The nanobody described here covered a surface of a glutaredoxin from a Bacteroidota bacterium where a helix lies beside several strands and their connecting loops. Nonpolar side chains lined this patch, interspersed with polar groups. All structures and outcomes below came from computation, and none was measured.

Target sequence: MQIVNSGSVLFYNGTDSLGKKTYAYAKSQGEKMNFQDLNLASLSSTTLQVILHALKISAKDLINRADPRYQAQWRGKELDDDAWLNVLKKNPYLIKWPILFHNGNVYLCQTPNDVFKK

Starting nanobody: QVKLEESGGGLVQAGGSLRLSCAASERLSSDYIVAWFRQAPGAEREFVAVIFWRDGGTYYADSVKGRFTISRDNAKVTVYLQMNNLKREDTAVYFCAVSPPGVTVPEPQFFSYWGQGTQVTVSS

A model of the two together, with the target as the first chain:
Amino acid sequence: MQIVNSGSVLFYNGTDSLGKKTYAYAKSQGEKMNFQDLNLASLSSTTLQVILHALKISAKDLINRADPRYQAQWRGKELDDDAWLNVLKKNPYLIKWPILFHNGNVYLCQTPNDVFKK
Amino acid sequence: QVKLEESGGGLVQAGGSLRLSCAASERLSSDYIVAWFRQAPGAEREFVAVIFWRDGGTYYADSVKGRFTISRDNAKVTVYLQMNNLKREDTAVYFCAVSPPGVTVPEPQFFSYWGQGTQVTVSS
């Protein structure tokens, strides 16, 4: 039952290329951390709010704008911050995964090597 | 090992208030998060509220926002849950839980130390 005592949790989408590569790279380096594949477990709205507060960004800023579903359904819409937060809660695949929690800090991983930002 | 003991539960009329306490066996360090969860009979344990020890930041489940307040004492050994405007759906066993140091994700699988629970019953 014990959590890995590294202070690190990596959230990633195991179905996308960056998610797969980031997970594989972290595993290959032998780092002990907690891995959360978002296709196997859901993320609570509380954790989403913690991420936004820690990064000091709006919900809109956490959107992966390159995602075709964002481009098809949401691009150009004028929504306020609460409405964008609701969009992310209902469509978590739009979030800029992977995201690393490390010792109370939160990091966006743009490349697999970013899991070692400390 | 942190040991936790909840108190303050009981029977209360709908619309009433209760204050739960969670006493820790030792002073908590700055890297802990402390949360309240609840579990009604036949249901899964659900998140209620969390406090981040480092900066005092608080977060709440939507079902309790505006009615419940999590707080802590200055000695950093007790966490409170002030529950106002109680409803029948708030009836549950309430548990406090604390993360290991440095694990600050407020998901139930990341809480390693749990209290025994205190019953809250809201009647009509």

Residues were numbered sequentially along each chain, without an antibody numbering scheme. The binder's F47 (framework), F52 and Y59 (CDR2), and P106 (CDR3) met the target helix around T46 and V50. Further CDR3 residues, including V105 and F110, covered the strands around target V9. Each candidate was made from, and compared with, the current lead, initially this starting design.

G102L/F110Y, both in CDR3, was computed to be unfavorable. Binder G102 had only grazed the target's loops, whereas leucine rested against target N103. Y110 retained the phenylalanine's contacts with target I3, V9 and N34 and hydrogen-bonded to Q36, while binder Q109 replaced P100 against target I3. The new contacts did not explain the setback.

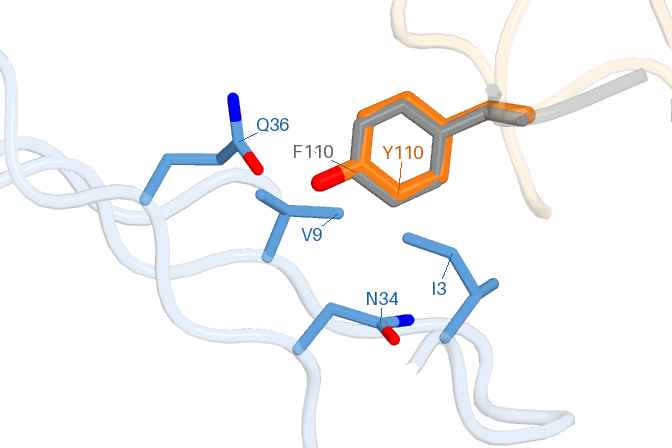
F110Y beside target I3, V9, N34 and Q36, with the old side chain gray, the new one orange and target residues blue. Only one of the repeated predictions is pictured each time, with dashes for its possible hydrogen bonds; the text follows the consensus of the predictions, so the two can differ.

The CDR2 pair R54S/Y59T was expected to hurt badly. Binder Y59 had lain across target T46, Q49 and V50 and hydrogen-bonded to H53, while R54 only brushed target N103. The candidate could not be placed reliably. Threonine was probably too short to replace the ring, although either mutation could have been responsible.

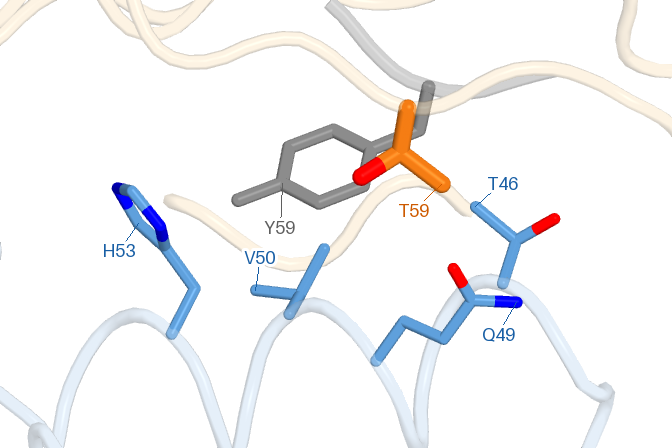
Y59T with target T46, Q49, V50 and H53.

V105T/F110H, in CDR3, was computed to be strongly unfavorable. Binder V105 had nestled among target V9, F11 and F101, with F110 also covering V9. No dependable binding mode remained. Both replacements were more polar, and burying polar atoms without hydrogen-bond partners is costly, which may explain the result.

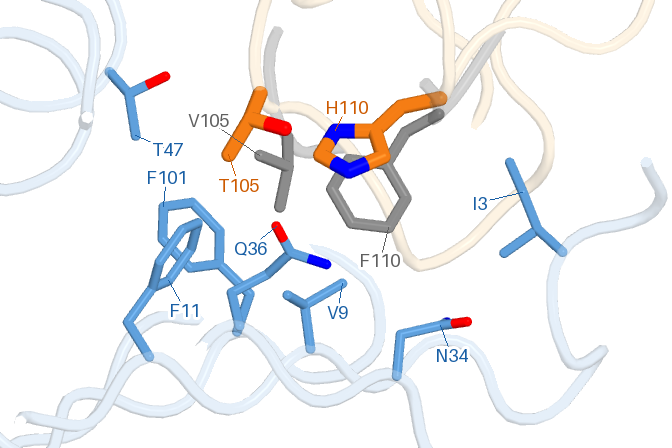
F110H and V105T laid onto the earlier design's pose, near target V9, F11, N34 and F101.

S29L/P100R was expected to make little difference. Binder position 29, in CDR1, had no lasting target contact as either serine or leucine. In CDR3, P100 had rested on target I3, whereas arginine only skimmed N5, suggesting that the proline's contact was dispensable. The starting design remained the current lead.

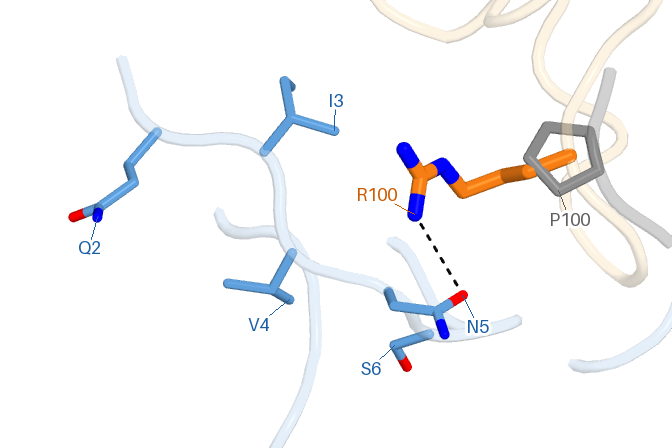
P100R alongside target Q2 through S6.

For R54V/G102M, the computed effect was sharply unfavorable. Both original binder residues had lightly touched target N103, yet the candidate had no trustworthy docked structure. Such faint contacts offered little explanation, though replacing arginine or glycine might have disturbed the shape of the binder's loops.

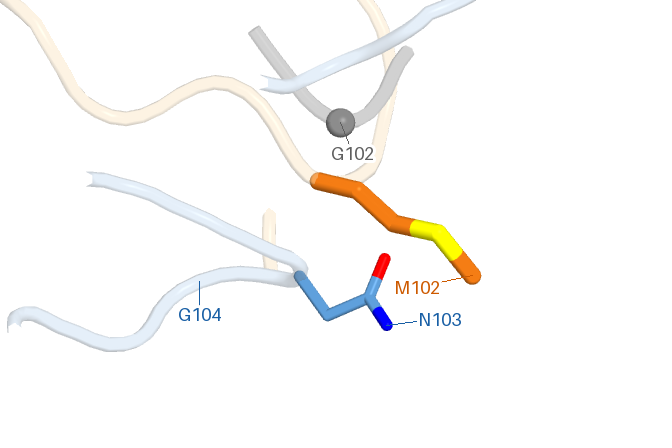
G102M near target N103 and G104.

Y59F/P100G was computed to be favorable. Binder F59 gave up the hydrogen bond to target H53 and the contact with T46, but its ring lay against Q49, V50 and H53. G100 no longer touched the target consistently. Glycine may have let CDR3 settle more comfortably, although the two contributions could not be separated. This candidate became the current lead, carrying both mutations forward.

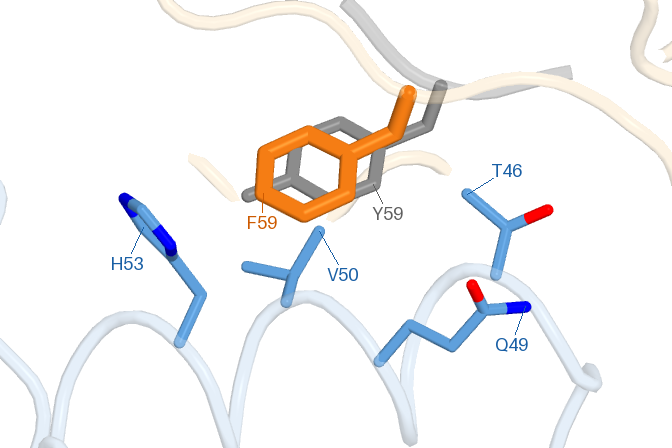
Y59F facing target T46, Q49, V50 and H53.

T104I/P106V, in CDR3, was expected to hurt considerably. Binder T104 had sat against target G104, and P106 against T46, T47 and V50 on the helix. The candidate's placement was uncertain. Both replacements were nonpolar, so shape may have mattered, including the bend that proline imposes on a backbone.

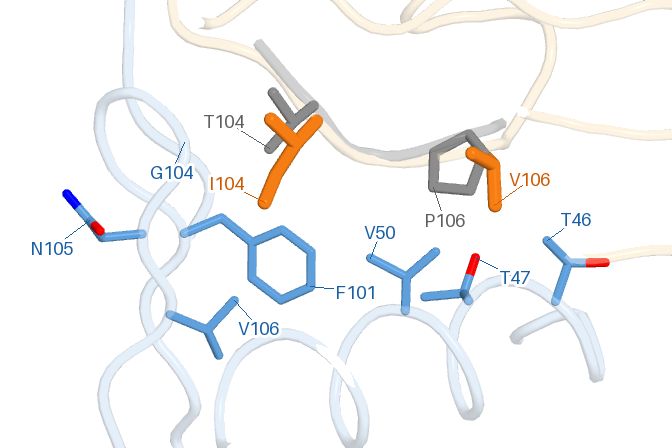
P106V and T104I among target T46, T47, V50 and G104.

R54D/G102P was computed to be highly unfavorable. In the current lead, binder R54 hydrogen-bonded to the backbone of target N103, and binder G102 paired backbone to backbone with target G104. No convincing complex emerged after mutation. Aspartate reversed the charge and lacked arginine's donor groups, while proline restricted the backbone and removed its NH; either could have disrupted this arrangement.

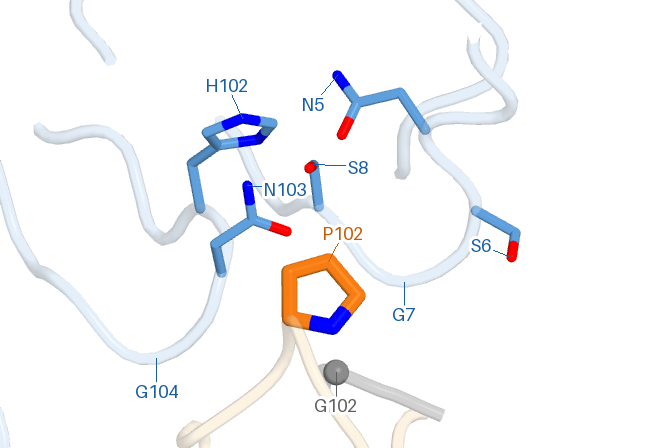
G102P by the target loops containing G7, N103 and G104.

D31M/V103A was expected to hurt. In CDR1, methionine reached target N103, where aspartate had made no persistent contact. In CDR3, valine had pressed against target G7, but alanine only grazed S6 and G7. The loss of valine's bulk plausibly outweighed the new contact, though neither mutation was tested alone.

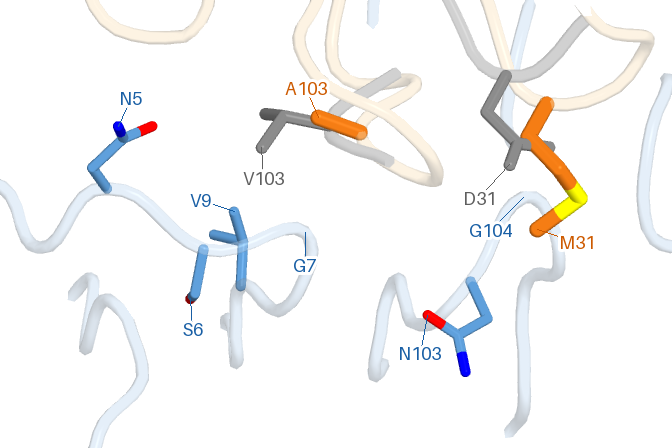
V103A and D31M near target S6, G7 and N103.

With F59N/V103A, the computed change was severely unfavorable. The binder lost the ring that covered target Q49, V50 and H53, together with the valine against G7, and could no longer be positioned with confidence. Since V103A had just appeared in a milder setback, the small, polar asparagine probably added to the damage.

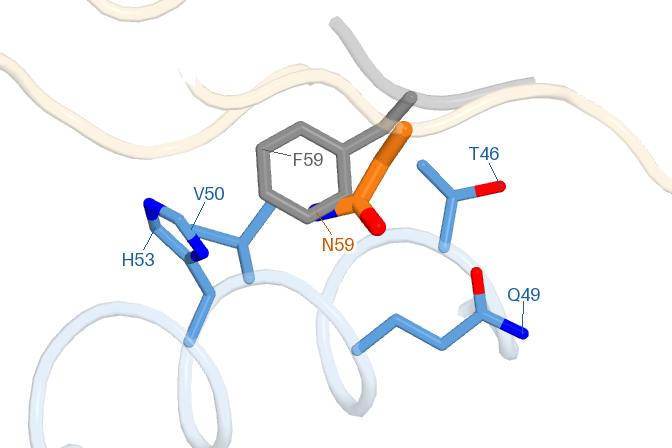
F59N opposite target T46, Q49, V50 and H53.

F59L/F110L was expected to do substantial harm. The binder's phenylalanines had covered the target helix and the strand patch at V9, N34 and Q36, respectively. With leucines, the predicted docking became unreliable. Nonpolar character alone was apparently insufficient, and at least one site seemed to need a broad, flat ring.

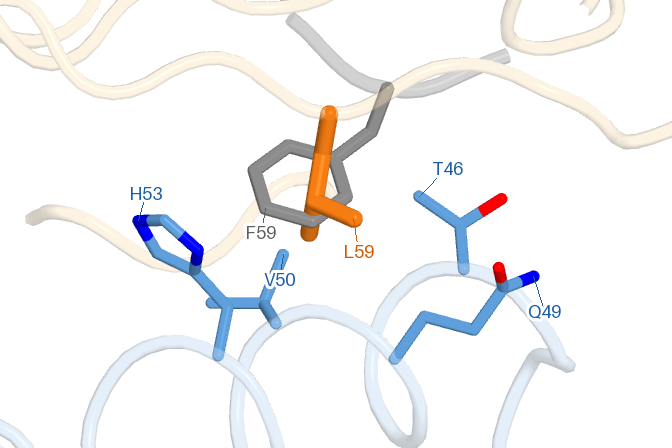
F59L beside target T46, Q49, V50 and H53.

R54S/F110T was computed to be very unfavorable. It replaced both the binder arginine bonded to the backbone of target N103 and the ring over V9, N34 and Q36, leaving no credible pose. Short, hydroxyl-bearing side chains presumably lacked the reach for one or both roles.

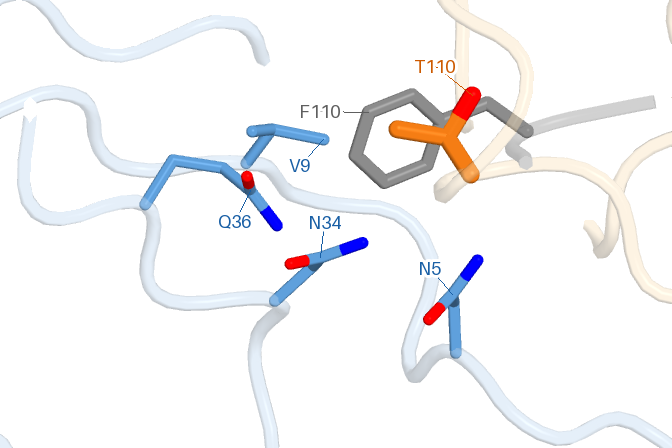
F110T with target N5, V9, N34 and Q36.

F59Y/P101G was expected to help. The restored binder tyrosine lay against target Q49 and H53 and hydrogen-bonded to H53, though it left V50. In CDR3, P101 had only brushed target S6 and G7, whereas glycine formed a backbone hydrogen bond with target G104. Glycine's flexibility and free NH may have permitted this fit.

The nanobody also shifted: its F52 and D55 engaged target H53, by packing and hydrogen bonding respectively, and its V103 reached target A54. Meanwhile, binder R54 and E107 lost their hydrogen bonds to target N103 and S44, respectively. Neither mutation could be credited alone. This candidate became the current lead, retaining P100G.

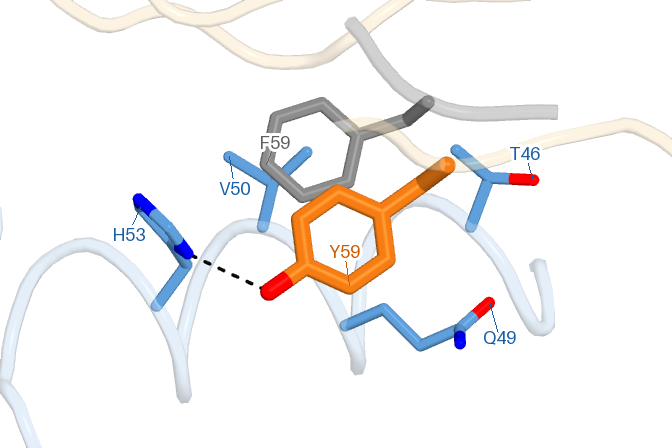
F59Y against the target helix at T46, Q49, V50 and H53.

G57Y/P106E was computed to be markedly unfavorable. Binder G57, in CDR2, had lain just within reach of target H53, while P106 fitted against T46, T47 and V50. The candidate found no well-defined position. Tyrosine may have crowded the helix, or glutamate may have been a poor substitute for proline's compact, nonpolar ring.

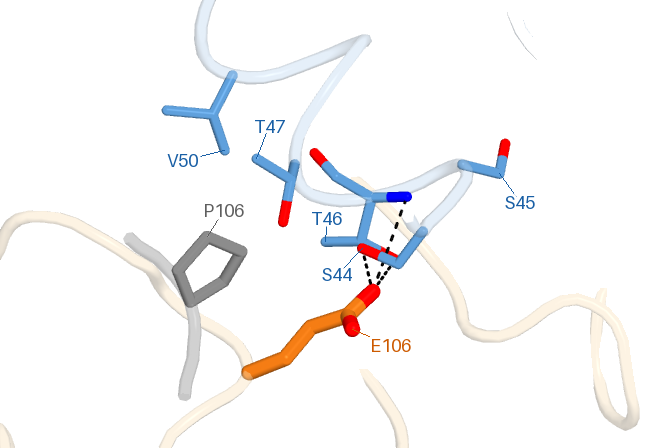
P106E near target S44, S45, T46, T47 and V50.

F52Y/G101M was expected to hurt. Binder Y52 kept the contact with target V50 but lost H53, and M101 merely grazed target G7 instead of bonding to G104. As the nanobody shifted, its D55 lost the bond to target H53, and its V103 lost both target A54 and a backbone bond to G104. Renewed contacts from binder Y59, T104 and E107 to target V50, G104 and S44, respectively, apparently did not compensate.

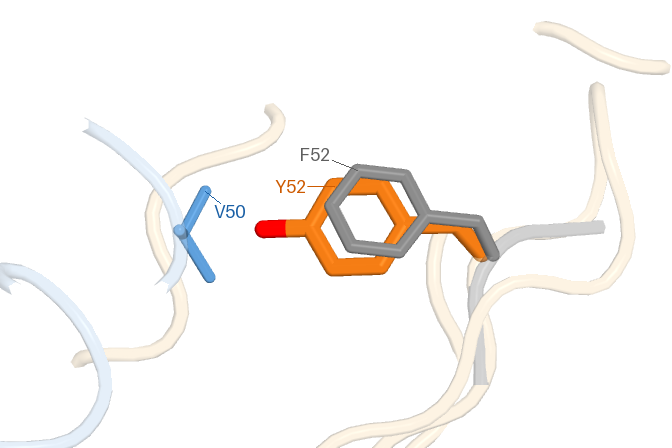
F52Y beside target V50, with the old binder laid onto the new pose.

The best design overall was therefore the F59Y/P101G candidate. Because position 59 had returned to tyrosine, it differed from the start only by P100G/P101G. It was computed to be far more favorable than the starting nanobody, with a confidently modelled interface.

Final nanobody: QVKLEESGGGLVQAGGSLRLSCAASERLSSDYIVAWFRQAPGAEREFVAVIFWRDGGTYYADSVKGRFTISRDNAKVTVYLQMNNLKREDTAVYFCAVSGGGVTVPEPQFFSYWGQGTQVTVSS

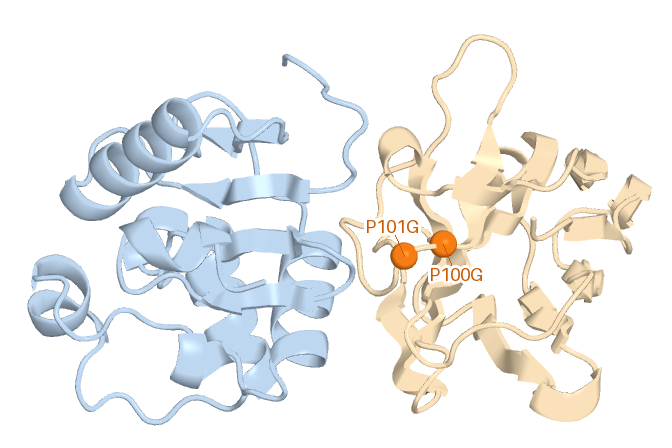
The final complex, with the target pale blue, the binder pale orange and side chains differing from the start as orange spheres.

For this target, the predictions favored aromatic coverage of the helix: binder F47 on T46, F52 on V50 and H53, and tyrosine or phenylalanine at 59 on Q49 and H53. Binder Y59 and D55 supplied hydrogen bonds to target H53, and P106 fitted against target T46, T47 and V50. The strands were best served by nonpolar side chains, with binder V105 among V9, F11 and F101, and F110 over V9 and N34. Glycines at binder positions 100 and 101 accompanied a fit in which the backbones of binder G101 and V103 bonded to target G104, and the valine side chain met target A54 and F101.

Although mutations were always tested in pairs, the predictions argued against nonaromatic residues at binder position 59, greater polarity at 105, a smaller side chain at 103, and replacing R54, G102, P106 or F110. They favored a flexible start to CDR3 with its nonpolar anchors preserved.